# Reading an Antibody Interface on YbaB, One Substitution at a Time

The surface covered here was a patch where an exposed loop met a strand on one side and helices on the other. It belonged to YbaB, a conserved DNA-binding protein from the bacterium *Amycolatopsis*, and the binder was an antibody Fv, with a heavy chain (HC) and a light chain (LC). Nothing was measured: the structures were modelled, and each change's effect on binding was judged in silico, from a model's own estimate of the interface.

Target sequence: MDGQLRYRELTSALREIRDALTEVRGIADSPDGLIRATTDGHGRLLELELDPRIYRSSDSQALTTAIADTVHAAAEAAEAEIARIGGKLLTPSTGC

Starting binder, heavy and light chains: VH: EVQLQQSGPELVQPGASVKISCKTSGYTLTSNWIHWVKQSHGKSLEWIGGIYLNTGRTSYKQSFKDKATLTVDKSSSTAYMELNSLTSEDSAVYYCATAGFGYWGQGTLVTVSA VL: DILLTQSPAILSVSPGERVSFSCRASQSIDENLHWFQQRINGSPRLLIEYADELESGIPSRFSGSGSGTDFTLTINSVESEDIADYYCQQFDSSTVTFGSGTKLEIK

The two are predicted to dock like this:
Amino acid sequence: MDGQLRYRELTSALREIRDALTEVRGIADSPDGLIRATTDGHGRLLELELDPRIYRSSDSQALTTAIADTVHAAAEAAEAEIARIGGKLLTPSTGC
Amino acid sequence: EVQLQQSGPELVQPGASVKISCKTSGYTLTSNWIHWVKQSHGKSLEWIGGIYLNTGRTSYKQSFKDKATLTVDKSSSTAYMELNSLTSEDSAVYYCATAGFGYWGQGTLVTVSA
Amino acid sequence: DILLTQSPAILSVSPGERVSFSCRASQSIDENLHWFQQRINGSPRLLIEYADELESGIPSRFSGSGSGTDFTLTINSVESEDIADYYCQQFDSSTVTFGSGTKLEIK
Repeated sequence: MDGQLRYRELTSALREIRDALTEVRGIADSPDGLIRATTDGHGRLLELELDPRIYRSSDSQALTTAIADTVHAAAEAAEAEIARIGGKLLTPSTGC
Repeated sequence: EVQLQQSGPELVQPGASVKISCKTSGYTLTSNWIHWVKQSHGKSLEWIGGIYLNTGRTSYKQSFKDKATLTVDKSSSTAYMELNSLTSEDSAVYYCATAGFGYWGQGTLVTVSA
Repeated sequence: DILLTQSPAILSVSPGERVSFSCRASQSIDENLHWFQQRINGSPRLLIEYADELESGIPSRFSGSGSGTDFTLTINSVESEDIADYYCQQFDSSTVTFGSGTKLEIK
């Protein structure tokens, strides 16, 4: 009886963690607010938003650097969210 | 409505440190950066650096890297700037502002006196 | 780093006059130049973004122009409430620079 209840609780918690991890998104903005990047939990780029005002500059090297930095920052945010989910959703059970 | 509320004025001695707060409310989460600006008695505006509220990622003007430390408390949406090893040249009004600089805090006067 | 040079340091004009503020960048910054107003004991207030885009809520007597290295802020007909310091600013993706400012006085 107790073993069946504990098994159901464990499998439910694991499903919650799995579902939360598949939904992880990292989002970051550039310091000027003109670039937003969104990544998945693996750091893969899902979305890149560029404010039209970014095209008022002709410095393509500065633009590509800013985009790369923003994508990197989004991936770091995703890693932090994964760590938070792993720590919060996996509640300590009555040991082992 | 976006609002930035800064901590009150500080009177400190040379060699000490001071920590200034900037509490954000409203829609700052869309840009997620807070920038800090120094205004010296001579009315110059000088960018110190910025911090991304979500992750604590920072960007500093090179001349302030050893003077200022930017941090964030995400749970209270509050950005902080700590100034170390204060001298009379650090006496100024310090502002926080949103990304794009459309919203500014009211300023925090720091006075360093011997 | 980009240097922004504002001139003159002080402008003194009569109410109703047209006034222009100059900002010169040490290298081309395309249209990435912004203008701020700061009244006595106040925080800076954004007036113009990207050289010529008037911020919401700013009176239409303010306008901006320029590209590259030479930029101008213009007040068509100065009012007494325009007494303030005016700053230009450049902000690219990673660095921010302000000009030294121009003080507007009304005779």

Residues are counted straight along each chain, not by an antibody numbering scheme. Any residue named without HC or LC belongs to the target.

The patch had two characters. The heavy chain mostly faced the stretch from Ile27 to Pro31, where much backbone was open to hydrogen bonding, and reached towards Ala73, Glu76 and Ala77. The light chain faced two arginines, Arg53 and Arg56, and the polar residues Ser57 and Ser58. Several of its acidic side chains paired with those arginines. Each substitution below was made on the running best, the strongest predicted design up to that point.

## Step 1: LC Y50D

LC Tyr50 sat in the second light-chain loop, CDR-L2, with its ring against Arg53 and Arg56. The substitution put a short, acidic aspartate there.

It was expected to be a weaker binder, so the starting design remained the running best. The model gave no trustworthy placement for LC Asp50, so its new contacts are unknown. A negative charge near two arginines sounds attractive, but the likely cost was the tyrosine's broad aromatic surface.

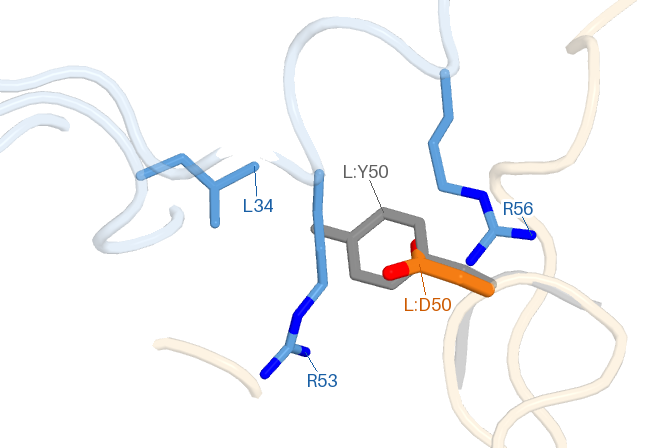
Close-up of LC Y50D laid onto the earlier design's pose, with the old side chain in gray, the new one in orange and the target's Leu34, Arg53 and Arg56 in blue. Throughout, dashed lines are the polar contacts of just the one model drawn; the text follows the consensus of the predictions, so the two can differ.

## Step 2: HC G102A with LC N32Q

Two substitutions arrived together. HC Gly102, in CDR-H3, had no steady contact with the target. LC Asn32, in CDR-L1, made only light contact with Ser57.

The pair scored above the running best in the model and replaced it, so both substitutions were carried forward. HC Ala102 still had no steady target contact, while LC Gln32 now rested firmly against Ser57. Glutamine's extra length probably helped it reach, but the two changes were never separated, and the credit has to be shared.

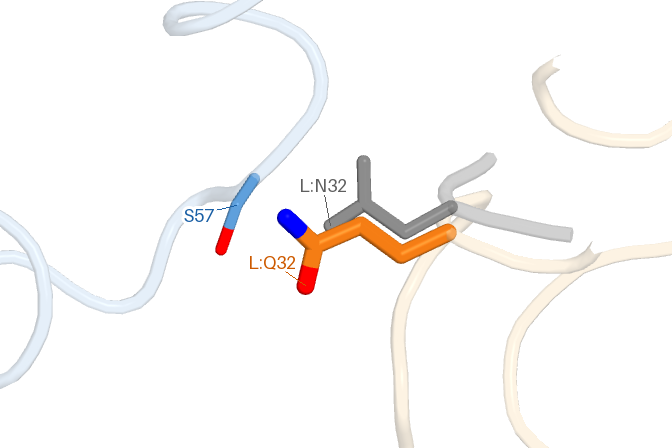
Close-up of LC N32Q, with the target's Ser57 drawn.

## Step 3: HC W33Y

HC Trp33, in CDR-H1, lay across Asp29, Ser30 and Pro31, and its side chain hydrogen-bonded to the backbone of Asp29 and Ser30. Tyrosine kept an aromatic ring and a polar group, but in a smaller frame.

The model scored it far below the running best, which stayed as it was. No reliable pose came back for HC Tyr33. The simplest inference is size: a smaller ring system covers less of this loop.

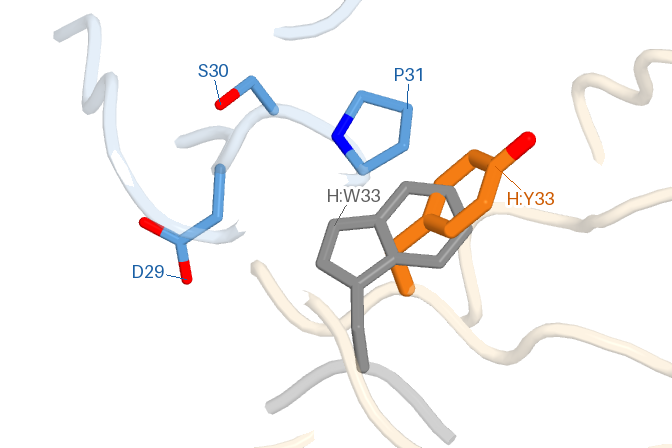
Close-up of HC W33Y, with the target's Asp29, Ser30 and Pro31 drawn.

## Step 4: LC S93R

LC Ser93, in CDR-L3, brushed Pro31, Asp32 and Ala66. Arginine replaced this small side chain with a long, positively charged one.

The predicted change was negligible: the variant scored level with the running best and was not carried forward. Yet the contacts had grown. LC Arg93 hydrogen-bonded to the backbone of Ile54 and lay against Ala62, Leu63 and Ala66. One possible reason for the lack of gain is that holding a long, flexible side chain in place cost about as much as the contacts returned.

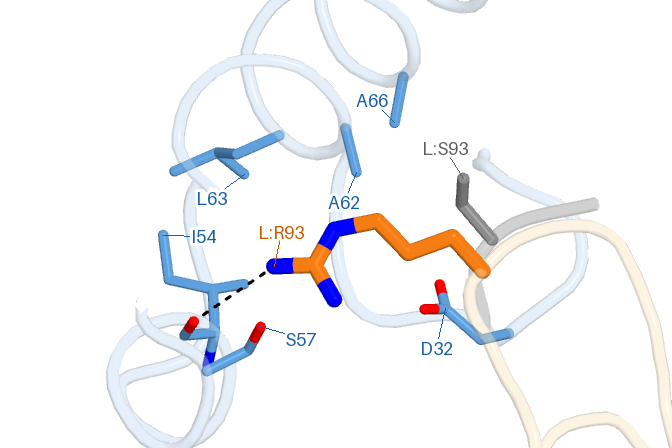
Close-up of LC S93R, with the target's Asp32, Ile54, Ser57, Ala62, Leu63 and Ala66 drawn.

## Step 5: HC T30H with HC R57H

Both substitutions brought in histidine. HC Thr30, in CDR-H1, had no steady contact with the target. HC Arg57, in CDR-H2, lay against Ala73; in the starting design it had also formed a salt bridge with Glu76.

Together they were expected to hurt binding badly, and the running best was kept. Neither histidine was placed with confidence. Histidine is shorter than arginine and carries a full positive charge less readily, which may have mattered near Glu76, but the pair cannot say which substitution did the damage.

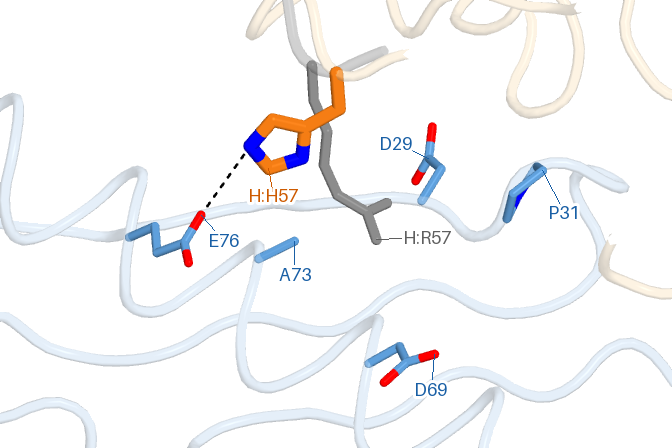
Close-up of HC R57H, with the target's Asp29, Pro31, Asp69, Ala73 and Glu76 drawn.

## Step 6: HC W33F with HC R57D

This step returned to two familiar positions. HC Trp33 still covered Asp29, Ser30 and Pro31 and bonded to the backbone of the first two. HC Arg57 still lay against Ala73. Phenylalanine offered a ring with no polar group, and aspartate reversed the charge at position 57.

The combination scored far below the running best in the model, so neither substitution was kept. The new side chains had no dependable positions. Phenylalanine cannot make the tryptophan's side-chain hydrogen bonds, a plausible part of the loss. Step 3 had already shown a large predicted drop from changing the tryptophan alone, but the share owed to HC R57D stayed unknown.

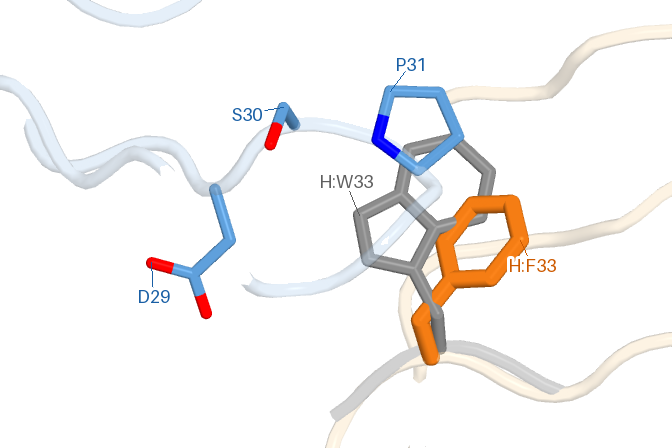
Close-up of HC W33F laid onto the earlier design's pose, with the target's Asp29, Ser30 and Pro31 drawn.

## Step 7: HC Y52K with LC F91L

HC Tyr52, in CDR-H2, rested on Ala28 and Asp29 and hydrogen-bonded to the side chain of Asp29. LC Phe91, in CDR-L3, lay against Asp32. Lysine brought a positive charge to the first position, and leucine removed the aromatic ring from the second.

A much weaker binder was the prediction, and the running best went on unchanged. With neither new side chain placed reliably, the contacts could not explain the result. It was a surprise on charge alone, since lysine might have been expected to suit Asp29. Losing the tyrosine's ring, the phenylalanine's ring or both may have outweighed that.

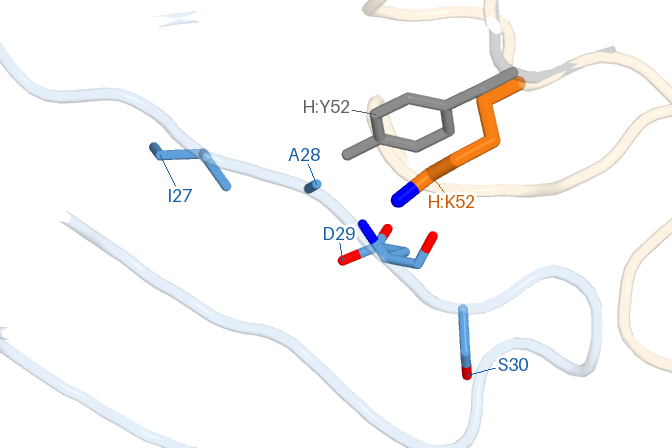
Close-up of HC Y52K laid onto the earlier design's pose, with the target's Ile27, Ala28, Asp29 and Ser30 drawn.

## Step 8: LC D52E with LC S93D

LC Asp52, in CDR-L2, formed a salt bridge with Arg56. Glutamate kept the charge on a slightly longer side chain. LC Ser93, still in light contact with Pro31, Asp32 and Ala66, became aspartate.

The model put this pair far below the running best, and both were dropped. It gave no firm pose for either residue. An aspartate at LC position 93 would have brought negative charge near the target's Asp32, a likely source of repulsion. Whether the longer acid at position 52 also hurt could not be told.

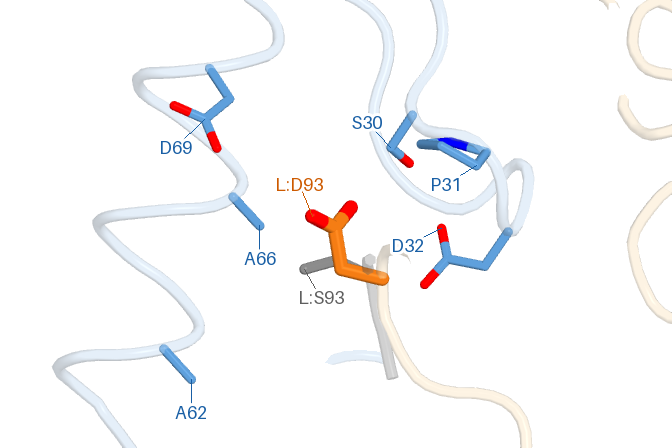
Close-up of LC S93D, with the target's Ser30, Pro31, Asp32, Ala62, Ala66 and Asp69 drawn.

## Step 9: HC Y52K with HC R57Y

Lysine came back at HC position 52, this time with a different partner. HC Tyr52 still touched Ala28 and Asp29 and bonded to the Asp29 side chain, and HC Arg57 still lay against Ala73. Tyrosine at position 57 exchanged a positive charge for a neutral ring.

Again the design was expected to be a far weaker binder, and the running best held its place. Neither new residue had a trustworthy pose. Giving up the positive charge near Glu76 may have contributed, but HC Y52K had now been seen only in company, so its own effect remained open.

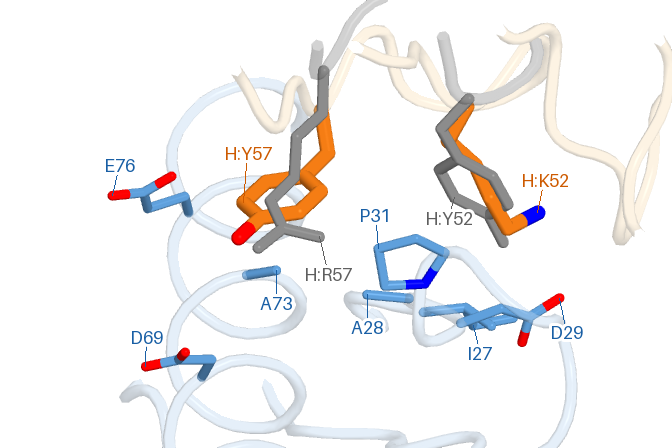
Close-up of HC Y52K and HC R57Y, with the target's Ile27, Ala28, Asp29, Pro31, Asp69, Ala73 and Glu76 drawn.

## Step 10: LC Y50S

LC Tyr50 was tested again, alone. Its ring covered Arg53 and Arg56, and its backbone hydrogen-bonded to Arg56. Serine kept a hydroxyl group but almost none of the bulk.

This substitution was expected to hurt badly, and it was not carried forward. LC Ser50 could not be placed with confidence. Set beside step 1, the result fits the same inference: without the large aromatic ring, the two arginines lose much of their cover.

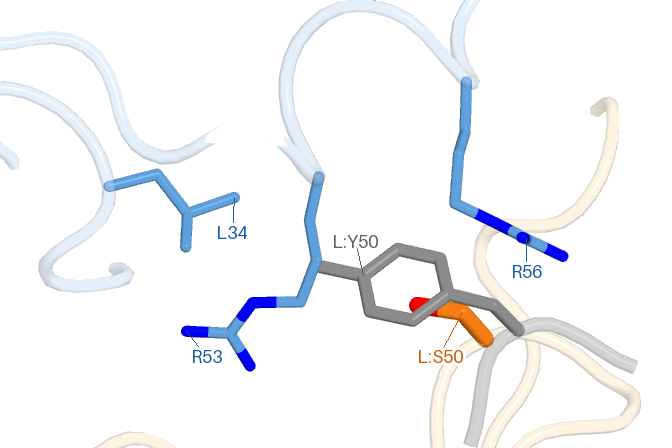
Close-up of LC Y50S, with the target's Leu34, Arg53 and Arg56 drawn.

## Step 11: LC E49V

LC Glu49 belonged to the framework, just before CDR-L2, yet it reached the target through a salt bridge with Arg53. Valine is shorter and uncharged.

The predicted loss was large, and the running best kept its glutamate. The model was unsure where LC Val49 would sit, but the chemistry is plain enough for an inference: valine cannot pair with an arginine's charge.

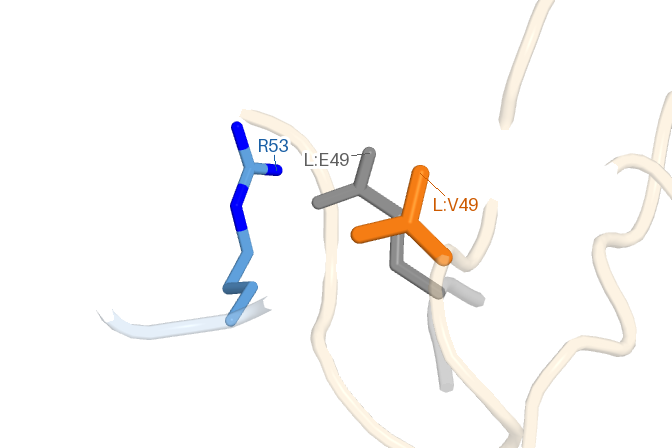
Close-up of LC E49V, with the target's Arg53 drawn.

## Step 12: LC F91H

LC Phe91 lay against Asp32. Histidine kept an aromatic ring, but a smaller and more polar one.

The model scored this variant above the running best, and LC His91 was carried forward. Its own contact with Asp32 became lighter, while LC Glu53 now also rested against Arg53. The contacts explain little of the gain. A polar ring may simply suit the neighbourhood of an acidic residue better than a greasy one.

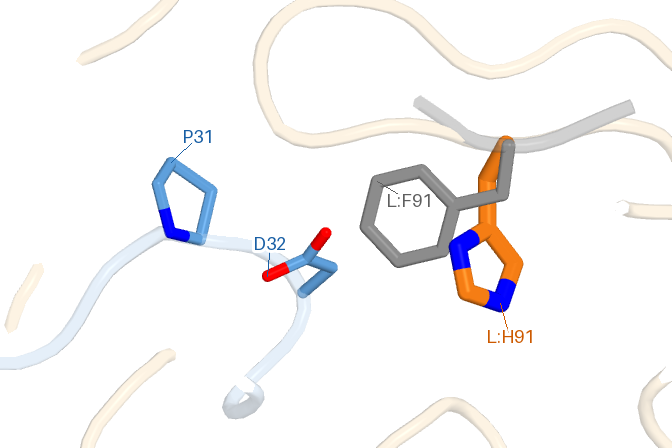
Close-up of LC F91H, with the target's Pro31 and Asp32 drawn.

## Step 13: LC D92L

Next door in CDR-L3, LC Asp92 made slight contact with Asp32. Leucine replaced its charge with a greasy side chain.

It was predicted to be a far weaker binder, and the running best was unchanged. LC Leu92 touched Ser57 and Asp59 only lightly, and LC Asp30 now lay against Ser58. Elsewhere, HC Trp33 no longer covered Asp29, and LC Glu31 lost both its backbone hydrogen bond and its salt bridge with Arg56. Leucine was probably a poor match for such polar surroundings.

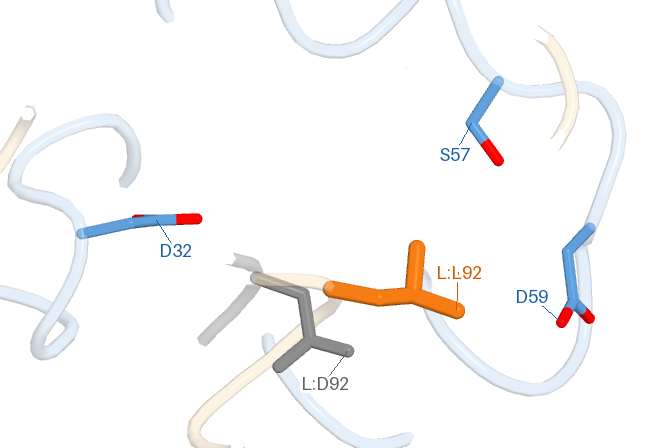
Close-up of LC D92L, with the target's Asp32, Ser57 and Asp59 drawn.

## Step 14: HC Y52D

HC position 52 was now changed on its own. HC Tyr52 covered Ala28 and Asp29, and its side chain hydrogen-bonded to both the backbone and the side chain of Asp29. Aspartate was smaller and carried the same charge as Asp29.

The substitution was expected to help, and it became part of the running best. HC Asp52 kept the bond to the Asp29 backbone, despite the like charge close by. HC Asn32 gained a backbone hydrogen bond to Asp29, and HC Thr55 came to rest on Ala28. In exchange, HC Trp33 lost its bond to the Ser30 backbone, and LC Glu53 its contact with Arg53. The smaller side chain may have let its neighbours settle closer, though that is a tentative reading.

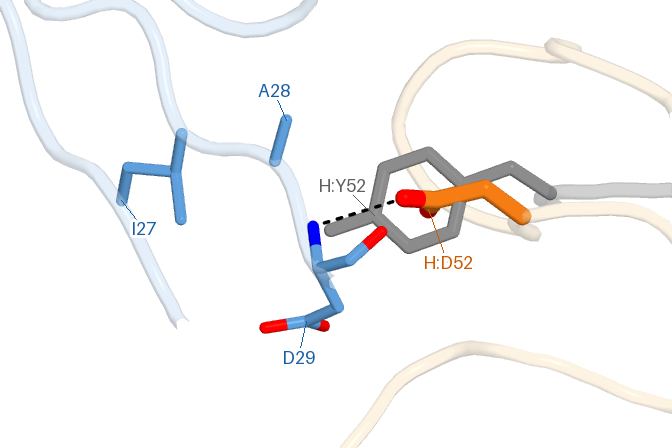
Close-up of HC Y52D, with the target's Ile27, Ala28 and Asp29 drawn.

## Step 15: HC W33E

HC Trp33 still covered Asp29, Ser30 and Pro31 and hydrogen-bonded to the backbone of Asp29. Glutamate removed the rings and added a negative charge.

The model scored it far below the running best, which kept its tryptophan. No confident placement emerged for HC Glu33. Losing the aromatic surface while adding a charge that Asp29 would repel is a reasonable explanation.

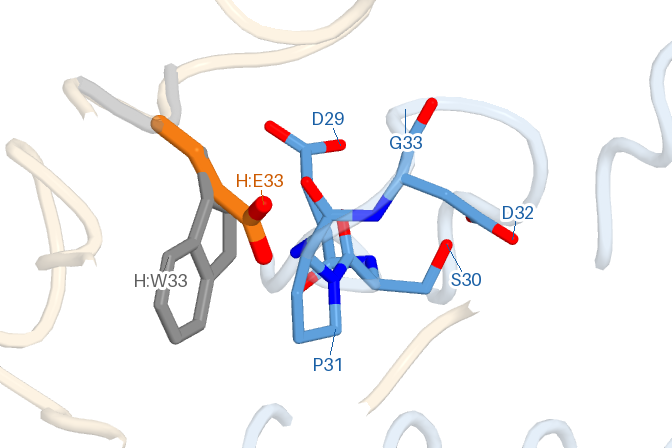
Close-up of HC W33E laid onto the earlier design's pose, with the target's Asp29, Ser30, Pro31, Asp32 and Gly33 drawn.

## Step 16: LC E31I

LC Glu31, in CDR-L1, held Arg56 in three ways: a salt bridge, a hydrogen bond between the two backbones, and direct side-chain contact. Isoleucine offered bulk without charge.

A far weaker binder was predicted, and the substitution was set aside. LC Ile31 still lay against Arg56, but the salt bridge and the backbone bond were gone. Nearby, LC Asp30 lost its contact with Ser57 and a hydrogen bond to Ser58, and LC Gln32 came away from Ser57. Touching the arginine was apparently no substitute for pairing with its charge.

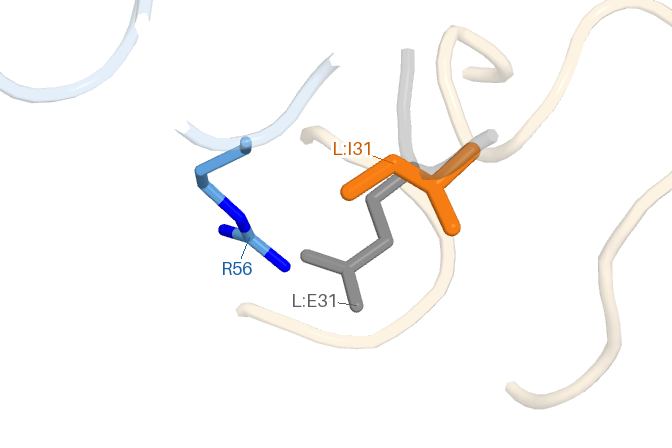
Close-up of LC E31I, with the target's Arg56 drawn.

## Step 17: LC E49D

LC Glu49 still paired with Arg53. Aspartate has the same charge on a shorter side chain.

The model saw next to no difference, so the running best kept its glutamate. LC Asp49 formed the salt bridge too. Beside the valine of step 11, this suggests that the negative charge mattered more here than the exact length.

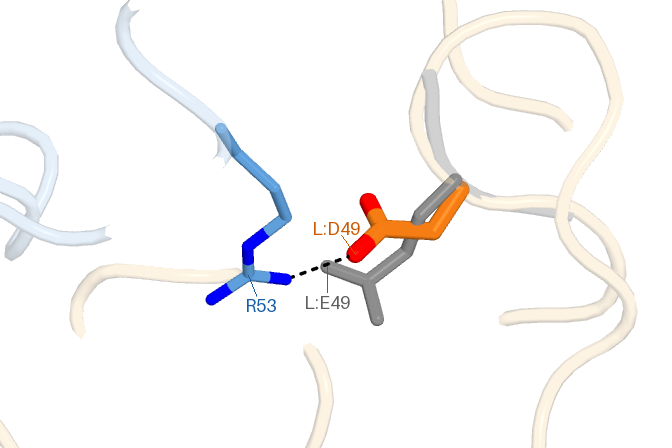
Close-up of LC E49D, with the target's Arg53 drawn.

## Step 18: HC H35R

HC His35, in CDR-H1, lay against Pro31 and hydrogen-bonded to its backbone through the side chain. Arginine was longer and more strongly charged.

It was expected to be a much weaker binder and was not adopted. HC Arg35 kept the hydrogen bond but lost the close contact with Pro31. A long, charged side chain was probably a poor fit in a spot that the compact histidine ring had filled.

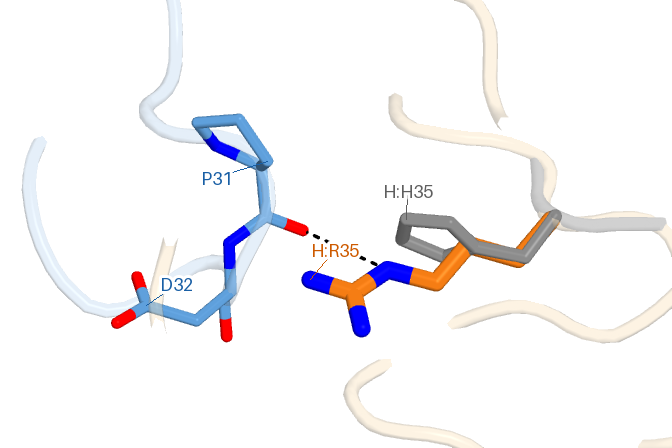
Close-up of HC H35R, with the target's Pro31 and Asp32 drawn.

## The design that came out ahead

The overall best was the design from step 14. It differed from the start by HC Y52D, HC G102A, LC N32Q and LC F91H, and was predicted to be a far stronger binder than the starting design.

Final binder, heavy and light chains: VH: EVQLQQSGPELVQPGASVKISCKTSGYTLTSNWIHWVKQSHGKSLEWIGGIDLNTGRTSYKQSFKDKATLTVDKSSSTAYMELNSLTSEDSAVYYCATAGFAYWGQGTLVTVSA VL: DILLTQSPAILSVSPGERVSFSCRASQSIDEQLHWFQQRINGSPRLLIEYADELESGIPSRFSGSGSGTDFTLTINSVESEDIADYYCQQHDSSTVTFGSGTKLEIK

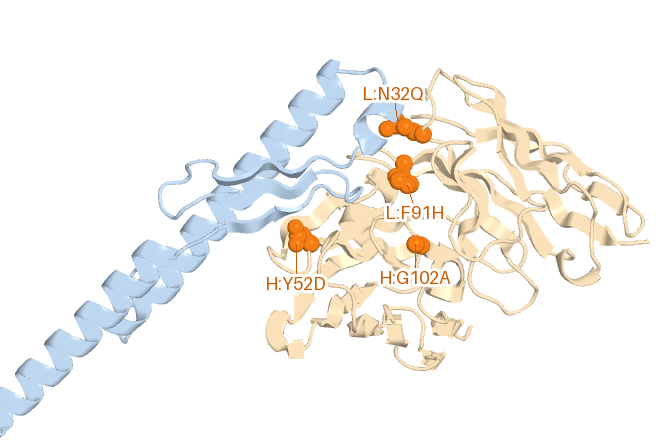
The whole final complex, with the target in pale blue, the binder in pale orange, and the side chains that differ from the start shown as orange spheres.

## What this target wants from a binder

On the loop from Asp29 to Pro31, the predictions favor a tryptophan at HC position 33. Tyrosine and glutamate each failed alone, and phenylalanine failed in company. They also favor histidine at HC position 35, where arginine kept the hydrogen bond but not the predicted strength. At HC position 52, a small acid that bonds to the Asp29 backbone was preferred over tyrosine. Lysine there fared badly twice, though always beside another change.

Around Arg53 and Arg56, the predictions favor acids backed by one large ring. LC position 31 wants its glutamate, LC position 49 accepts either acid but not valine, and LC position 50 wants tyrosine rather than serine or aspartate. Negative charge near an arginine was therefore no cure-all: it did not replace the ring at position 50. Keeping aspartate at LC position 52 is the cautious choice, since glutamate was tried only alongside another substitution.

Near Asp32, histidine at LC position 91 was preferred over phenylalanine, and leucine at position 92 is best avoided. LC position 93 tolerated serine or arginine equally, while aspartate there looked risky but was never tested alone. Arginine at HC position 57 also seems worth keeping, with the same doubt, because all three replacements came in pairs. HC G102A and LC N32Q are best kept together, since only their joint effect was predicted.